Biochemist: The target is acyl carrier protein from Phaeodactylum tricornutum: MKDNFTRLQSIVGKQLGIDPSKVKLESDFGRELGADSLDVVELVMAIEDEFEVNIEDQSASQIATVQDVLNYLERN

The starting antibody Fv, numbered sequentially along each chain, is: VH: QVQLQESGPGLVKPSETLSLTCTVSGFLSIKSLYHWVRQAPGKGLEWLGVISALGHTAYNTPFTSRLTISVDTSKNQFSLKLSSVTAADTAVYYCARTSRTTINHWGQGTLVTVSS VL: EIVLTQSPDFQSVTPKEKVTITCRASQSSYLPVHWYQQKPDQSPKLLIKHTSTLLSGIPSRFSGSGSGTDFTLTINSLEAEDAATYYCQQKDHSLYTFGQGTKLEIK

Here is the predicted structure of the unmutated complex.
């Protein structure tokens, strides 16, 4: 079925209003994808909802790239 | 359970600044958003604005020139200042918190009356 | 900016009847609607998130549906404790909008 990266591309695209195909593993949400602090909060909420996980604040503060999210999902 | 409690003066004179504080139980989470919503007597809910724990804000368009929302993470508080108030600003003011993309925790509300 | 218009503004209803409240968005979008209940002198309470998902502890007589510009909240068999004001709400990026409210009273 869809892997976690494809599902994450869709979430990021919808939340930031960008083409999902522009979302790469190394994409930085702020510097490259244009997310502000409110966008990042919304992204974390959407990720928790989609993947049915609870991302602790300490872990959430360490998330800057798409790869960071994927690494978190694999460890948890 | 997260709890929110509004505090501040219940009476404000016209042309002055309405100032309220919301105290949040526990800590202000960087993955939550914190709101002010008001309700004039007999009227519906009016969203005023939102702040993140890192201080980023968005305000409802009619209020952009008069409203400031701020956060003090050391006290687990966020605050509202609404300048140049008139009788039209008389309302119950709620603080609230978004979790899991919805506004799902509300304070009990505090009435602020603008009167001479 | 999105404006949410609810209908009706007010309805007097008999227990056990089916009640439908509508919420119309001024712009068509893929955005969901959330529904809140507010009883007199109480804070609002979230009933339904993301258009159709009931929160835990909310009676199954409540349901939500819709898409685009038209959304509904349905109470399938009204109970006396359902007398309240109901609000729809939508979020577009960081801007939140409430409908004007629908007040239900029991006959």
């Amino acid at each position: 079925m869809k892997d976690n990266f494809t599902r994450l591309q869709s979430i990021v695209g919808k939340q930031l209003g960008i083409d999902p195909s522009k979302v790469k593993l190394e994409s930085d949400f702020g510097r490259e994808l244009g997310a502000d602090s409110l966008d990042v909060v919304e992204l974390v909420m959407a990720i928790e909802d989609e993947f049915e996980v609870n991302i602790e604040d300490q872990s959430a503060s360490q998330i800057a790239t798409v790869q960071d999210v994927l690494n978190y999902l694999e460890r948890n | 359970q997260v709890q929110l409690q509004e505090s501040g003066p219940g009476l404000v004179k016209p042309s002055e600044t309405l100032s309220l504080t919301c105290t949040v139980s526990g800590f202000l989470s960087i993955k939550s958003l914190y709101h002010w919503v008001r309700q004039a007597p007999g009227k519906g809910l009016e969203w005023l604005g939102v702040i993140s724990a890192l201080g980023h804000t968005a305000y409802n368009t009619p209020f952009t020139s008069r409203l400031t929302i701020s956060v003090d993470t050391s006290k687990n508080q966020f605050s509202l200042k609404l300048s140049s108030v008139t009788a039209a600003d008389t309302a119950v003011y709620y603080c609230a918190r978004t979790s899991r993309t919805t506004i799902n925790h509300w304070g009990q509300g505090t009435l602020v009356t603008v009167s001479s | 900016e999105i404006v949410l218009t609810q209908s009706p503004d007010f309805q007097s209803v008999t227990p056990k009847e089916k009640v439908t409240i509508t919420c119309r968005a001024s712009q068509s979008s893929y955005l969901p609607v959330h529904w809140y209940q507010q009883k007199p002198d109480q804070s609002p309470k979230l009933l339904i998130k993301h258009t159709s998902t009931l929160l835990s502890g909310i009676p199954s007589r409540f349901s939500g549906s819709g898409s685009g510009t038209d959304f509904t909240l349905t109470i399938n068999s009204l109970e006396a404790e359902d007398a309240a004001t109901y609000y729809c709400q939508q979020k577009d990026h960081s801007l939140y909008t409430f409908g004007q409210g629908t007040k239900l009273e029991i006959k």

Structural biologist: All structures and effects on binding here are computed predictions, not measurements.

Biochemist: What does heavy-chain Thr98 to Ser do?

Structural biologist: It is expected to hurt. In CDR-H3, threonine rests against the target's Met45, whereas serine only grazes its Glu42. Heavy-chain Thr101 also loses Met45, and heavy-chain Lys31 loses target Val44. The missing methyl group may help cover the nonpolar methionine. The start remains the running best.

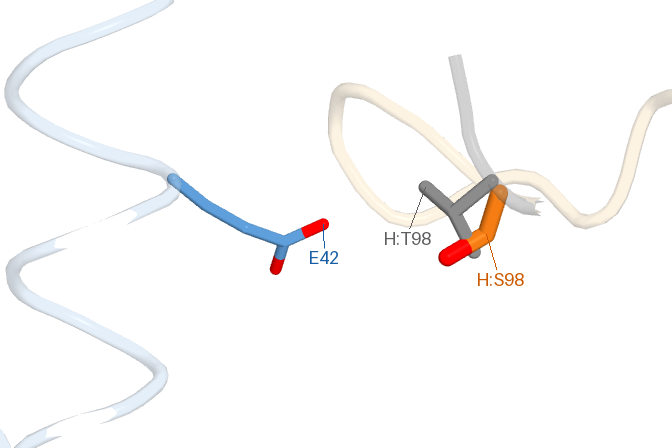
Heavy-chain Thr98 to Ser near target Glu42, with the old binder laid onto the new pose, the old side chain gray, the new one orange and the target blue. Only one of the repeated predictions is pictured each time, with dashes for its possible hydrogen bonds; the text counts only contacts that most of the models share.

Biochemist: What about heavy-chain Ile30 to Arg, Leu33 to Trp, His56 to Gly and Thr57 to Trp together?

Structural biologist: The modelled interaction gets far weaker. Beforehand, in CDR-H1, Ile30 lies against target Asp57 and Ser61, and Leu33 against target Val41. In CDR-H2, His56 meets target Ser37 and Leu38, with Thr57 skimming the latter. This candidate cannot be placed reliably, so crowding by the tryptophans is only a guess.

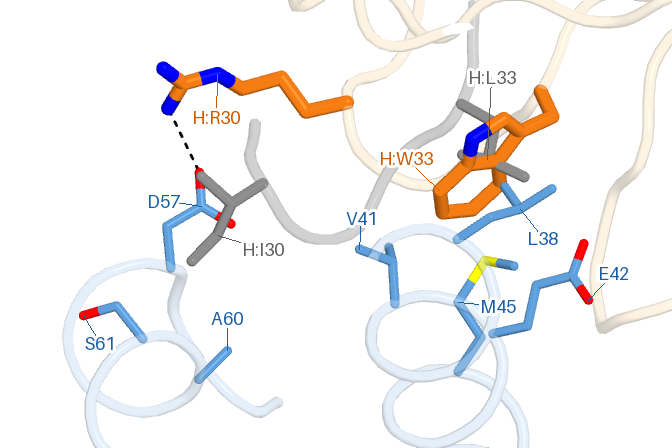
Heavy-chain Leu33 to Trp and Ile30 to Arg, with target residues including Val41, Met45, Asp57 and Ser61.

Biochemist: And heavy-chain Ser29 to Phe, Leu33 to Asp and Ala58 to Thr, with light-chain His50 to Gly?

Structural biologist: That is predicted to be strongly deleterious. It removes the hydroxyl of Ser29, which hydrogen-bonds to target Asp57, and puts a charge where Leu33 meets the target's nonpolar Val41. Ala58 and His50 originally just brush target Leu38 and Asp49, respectively. The new arrangement is too uncertain to blame any one mutation.

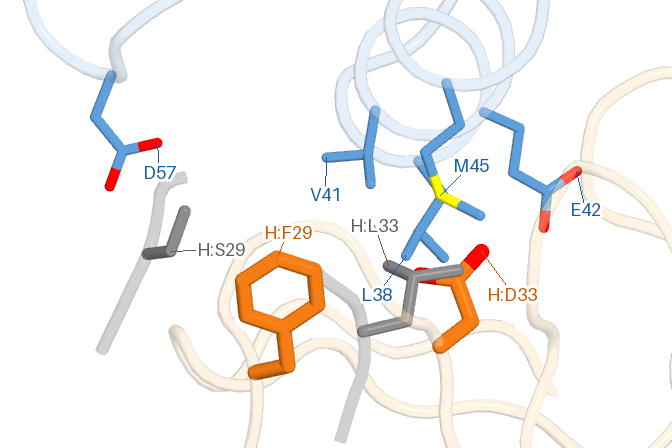
Heavy-chain Leu33 to Asp and Ser29 to Phe, with target residues including Val41, Glu42 and Asp57.

Biochemist: How about heavy-chain Phe27 to Arg, Leu54 to Ile and Thr101 to Pro, plus light-chain Ser94 to Thr?

Structural biologist: The set is predicted to be neutral and is not kept. Position 27 lets go of target Asp57, and position 54 loses its faint touch on target Ser37. Proline trades the target's Met45 for Ala46. Light-chain Thr94 settles against target Leu38 as heavy-chain His56 leaves it, so gains and losses may cancel.

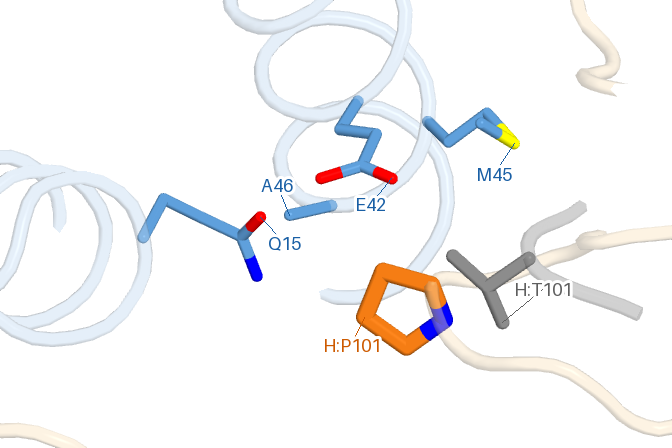
Heavy-chain Thr101 to Pro, with target Gln15, Glu42, Met45 and Ala46.

Biochemist: What happens with heavy-chain Thr98 to Gln?

Structural biologist: It is predicted to be harmless, without displacing the running best. Glutamine keeps the contact with target Met45, although heavy-chain Lys31 and Thr101 suffer the same losses as with serine. That suggests what matters is position 98 itself reaching the methionine, which glutamine's methylene groups could do.

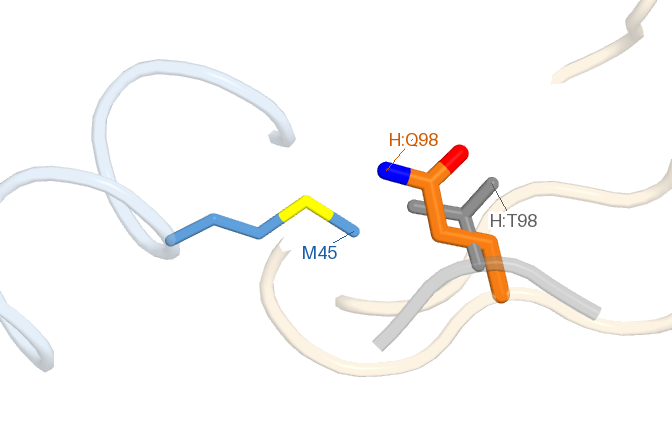
Heavy-chain Thr98 to Gln, with target Met45.

Biochemist: And heavy-chain Lys31 to Val?

Structural biologist: This mutation is expected to help, and it joins the running best. The CDR-H1 lysine makes a salt bridge to the target's Glu48 and hydrogen bonds to its Asn54 and Ile55 backbone. Valine retains only the nonpolar contact with target Val44. The contacts don't explain the gain, though the cost of stripping water from lysine may offset its polar bonds.

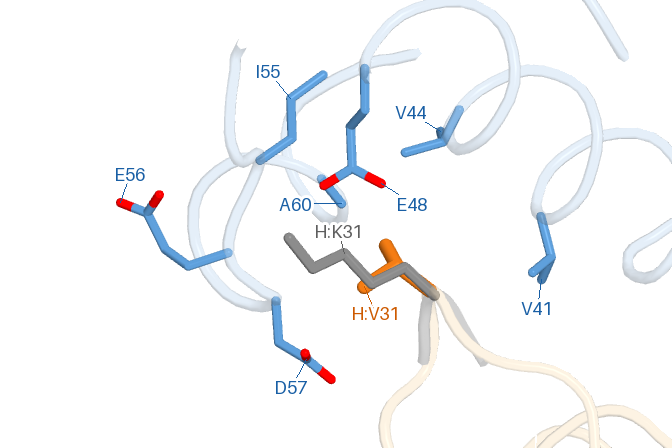
Heavy-chain Lys31 to Val, with target residues including Val44, Glu48 and Ile55.

Biochemist: From there, what about heavy-chain Val31 to Lys, His56 to Phe and Arg100 to Gly, with light-chain Lys91 to Asn?

Structural biologist: Together they are predicted to be very harmful. Lys31 recovers its polar bonds, but Phe56 cannot supply histidine's hydrogen bond to target Ser37. Gly100 gives up arginine's hold on the target's Glu48 and Val53 backbone, and Asn91 in CDR-L3 loses the salt bridge to target Glu42. Removing those positive charges beside an acidic helix is a plausible cause.

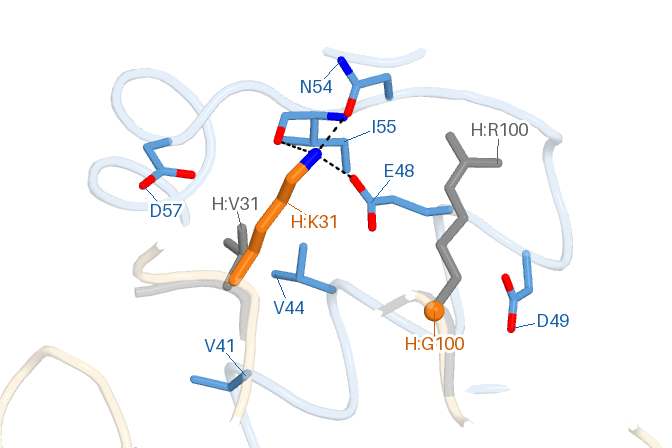
Heavy-chain Val31 to Lys and Arg100 to Gly, with target residues including Glu48, Asp49, Asn54 and Ile55.

Biochemist: What does heavy-chain Ser52 to Asp do?

Structural biologist: The modelled interaction stays about the same, so serine remains. This CDR-H2 position exchanges a hydrogen bond to target Ser37 for contact with target Leu38, and heavy-chain His56 loses its bond to Ser37 too. The light chain may compensate, gaining contacts with the target's Pro20, Asp39 and Gln15 backbone.

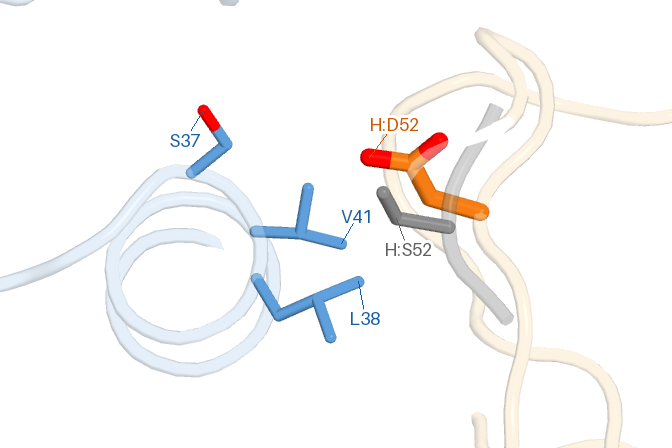
Heavy-chain Ser52 to Asp, with target Ser37, Leu38 and Val41.

Biochemist: And heavy-chain Ala58 to Ser?

Structural biologist: It is predicted to be deleterious. Either residue only skims target Leu38 from CDR-H2, so the contacts offer no explanation.

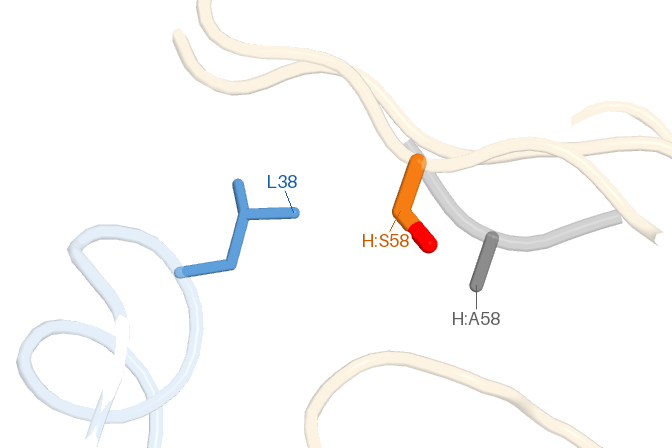
Heavy-chain Ala58 to Ser, with target Leu38.

Biochemist: How does heavy-chain Arg100 to Ile fare?

Structural biologist: It is expected to hurt badly. Arginine lies along target Glu48 and hydrogen-bonds to the backbone of target Val53, while isoleucine finds no lasting partner. Heavy-chain Ser29 and Ile30 also lose their hydrogen bonds to target Asp57, as light-chain Tyr30 gains the target's loop from Gly17 to Asp19. A branched, uncharged side chain probably suits this acidic patch poorly, letting the antibody shift.

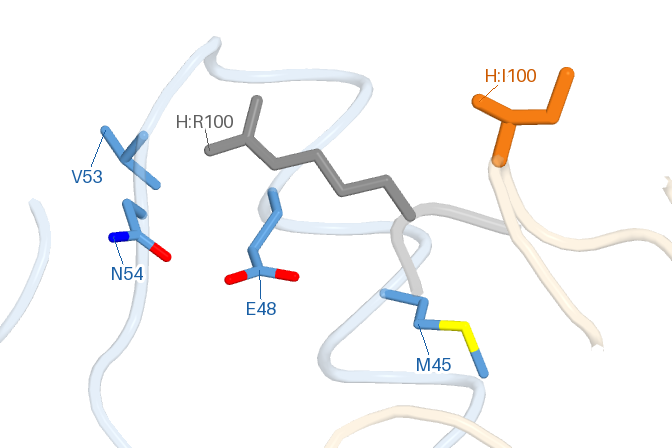
Heavy-chain Arg100 to Ile, with target Met45, Glu48, Val53 and Asn54.

Biochemist: What about heavy-chain Ile51 to Val?

Structural biologist: That is predicted to be neutral and is not carried forward. Neither side chain engages the target consistently from this CDR-H2 position, so trimming a carbon probably matters little.

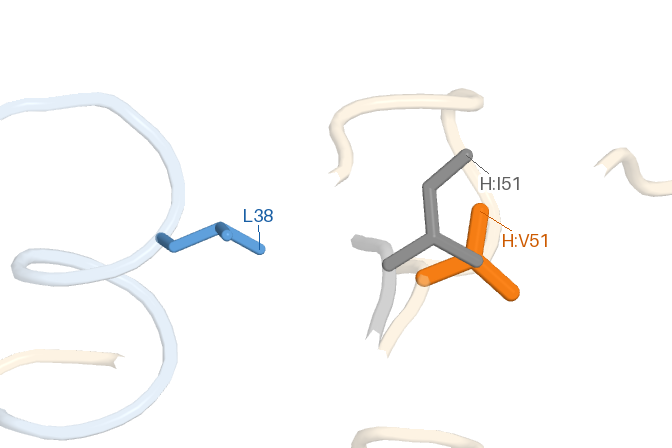
Heavy-chain Ile51 to Val, with target Leu38.

Biochemist: And heavy-chain Ile30 to Glu, Ser52 to Thr and Arg100 to Lys, with light-chain Tyr30 to Phe?

Structural biologist: The modelled interaction gets much weaker. Glu30 keeps its backbone hydrogen bond to target Asp57 but brings a like charge close to it. Thr52 trades the target's Ser37 for Leu38, and Lys100 only brushes its Met45 and Asp49. Phe30 gains contact from target Gly17 to Asp19. Charge repulsion and the lost arginine contacts are both suspects, but neither is isolated.

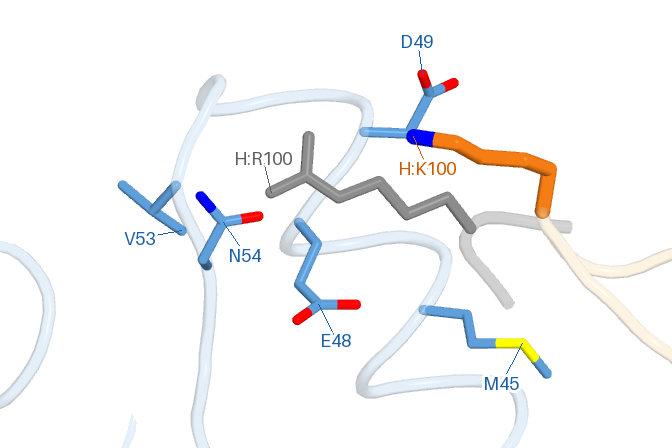
Heavy-chain Arg100 to Lys, with target residues including Met45, Glu48, Asp49 and Val53.

Biochemist: What about heavy-chain Val31 to Lys, Ser52 to Asp, His56 to Asn and Thr101 to Pro?

Structural biologist: This candidate is predicted to be beneficial and becomes the running best. Lys31 regains its bonds to target Glu48, Asn54 and Ile55. Asp52 meets target Leu38, Asn56 only grazes the surface, and both positions lose their hydrogen bonds to target Ser37. Pro101 spreads beyond the target's Met45 onto Glu42 and Ala46. Heavy-chain Arg100 gains a salt bridge to target Asp49, while CDR-H1 loses its hydrogen bonds to target Asp57. A closer fit of CDR-H3 to the helix may outweigh the losses, but no single mutation earns the credit.

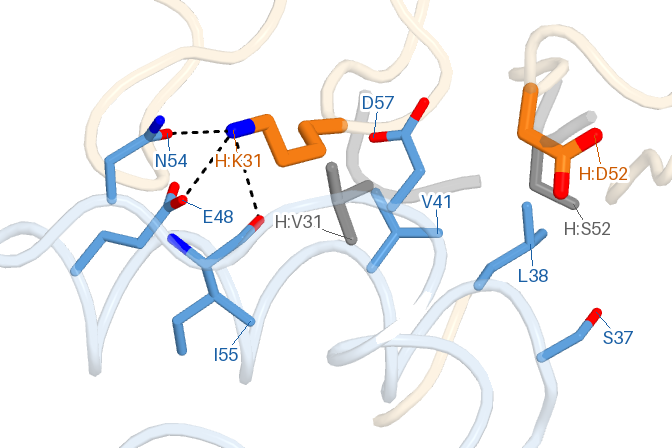
Heavy-chain Val31 to Lys and Ser52 to Asp, with target residues including Ser37, Leu38, Glu48, Asn54 and Ile55.

Biochemist: What does heavy-chain Thr102 to Gly do?

Structural biologist: The modelled interaction gets stronger, and the mutation is kept. Threonine has no stable contact and glycine scarcely reaches target Glu42, so the effect is probably indirect, with glycine letting CDR-H3 resettle. Heavy-chain Pro101 leaves the target's Glu42 and Met45 for Asp49, heavy-chain Asn56 closes onto target Leu38, and light-chain His50 gains a hydrogen bond to target Gln15.

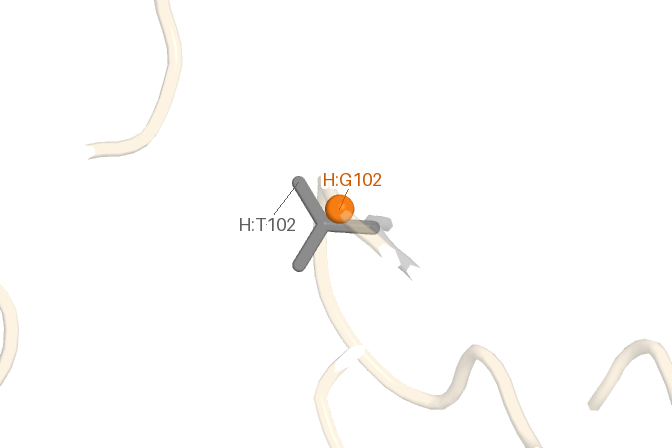
Heavy-chain Thr102 to Gly, with no target residue close enough to be drawn.

Biochemist: And heavy-chain Arg100 to Lys on its own?

Structural biologist: Here it is predicted to be harmless, though arginine stays. The salt bridge to target Asp49 gives way to glancing contact with that residue and target Met45. Since isoleucine fares so poorly, albeit in an earlier background, a positive charge nearby may matter more than a particular bond.

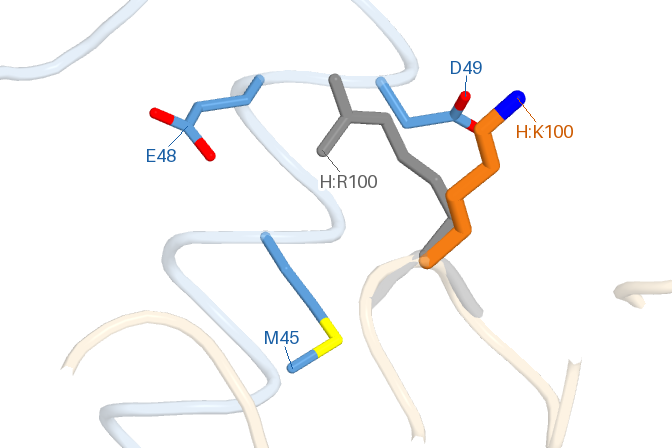
Heavy-chain Arg100 to Lys, with target Met45, Glu48 and Asp49.

Biochemist: How about light-chain Tyr30 to Ala?

Structural biologist: It is expected to hurt. This CDR-L1 tyrosine now covers the target from Gly17 to Pro20 and hydrogen-bonds to its Asp19. Alanine merely brushes target Gly13 and Lys14, and light-chain His50 loses contact with that lysine. A methyl group is presumably too small to replace the broad ring.

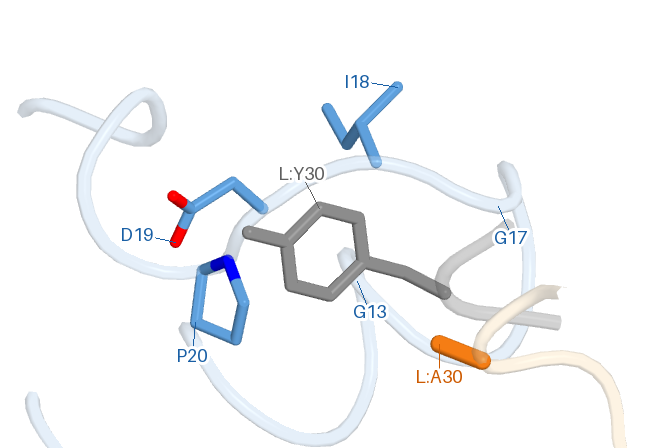
Light-chain Tyr30 to Ala, with target Gly13, Gly17, Ile18, Asp19 and Pro20.

Biochemist: And heavy-chain Leu33 to Tyr?

Structural biologist: It is predicted to be severely deleterious. Leucine touches just target Val41, while tyrosine also reaches the target's Leu38, Met45 and Glu42, hydrogen-bonding to the glutamate. But light-chain Tyr96 loses its own bond to Glu42, light-chain Lys91 loses the target's Gln15 backbone, and heavy-chain Asn56 loses Leu38. The larger ring seems to gain contacts at its neighbours' expense.

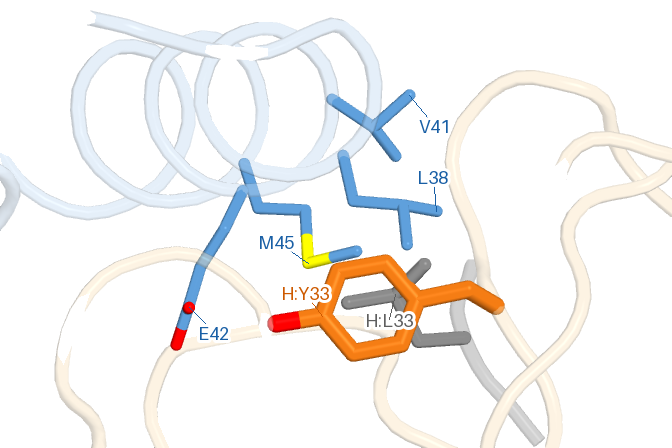
Heavy-chain Leu33 to Tyr, with target Leu38, Val41, Glu42 and Met45.

Biochemist: Which candidate is best overall?

Structural biologist: The one carrying heavy-chain Ser52 to Asp, His56 to Asn, Thr101 to Pro and Thr102 to Gly, with position 31 back to lysine. Its interface is confidently modelled, and its predicted interaction is far stronger than the start's.

Its sequence is: VH: QVQLQESGPGLVKPSETLSLTCTVSGFLSIKSLYHWVRQAPGKGLEWLGVIDALGNTAYNTPFTSRLTISVDTSKNQFSLKLSSVTAADTAVYYCARTSRPGINHWGQGTLVTVSS VL: EIVLTQSPDFQSVTPKEKVTITCRASQSSYLPVHWYQQKPDQSPKLLIKHTSTLLSGIPSRFSGSGSGTDFTLTINSLEAEDAATYYCQQKDHSLYTFGQGTKLEIK

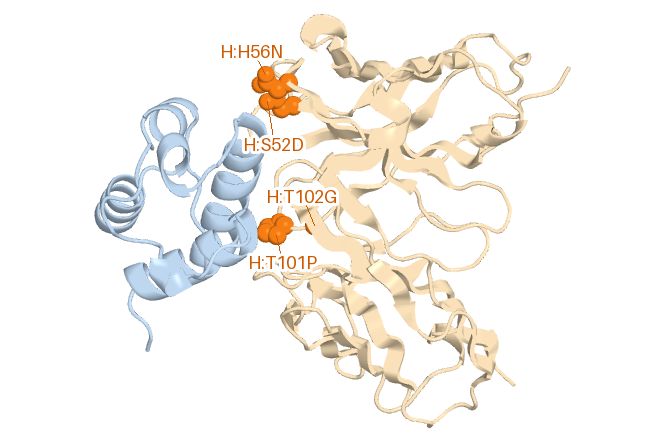
The whole final complex, with the target pale blue, the binder pale orange and the side chains that differ from the start as orange spheres.

Biochemist: So what does this target want from a binder?

Structural biologist: The predictions favor positive charges along its acidic helix: heavy-chain Arg100, or lysine, near target Asp49, and light-chain Lys91 at target Asp39 and Glu42. Heavy-chain Lys31 pairs with target Glu48, although valine is preferred in the one direct comparison. The helix's nonpolar residues suit moderate side chains, with heavy-chain Leu33 on target Val41 and threonine or glutamine at heavy-chain 98 on target Met45.

They also favor heavy-chain Asp52, Asn56 and Pro101 as a set with Lys31, glycine at heavy-chain 102, and the ring of light-chain Tyr30 over the target's Gly17 to Pro20. Light-chain His50, His93, Ser94 and Tyr96 add hydrogen bonds. They disfavor tyrosine at heavy-chain 33, isoleucine at heavy-chain 100, serine at heavy-chain 58 or 98, and alanine at light-chain 30. Less certainly, since the evidence comes from combined mutations, they argue against tryptophan or aspartate at heavy-chain 33 and an acid beside target Asp57.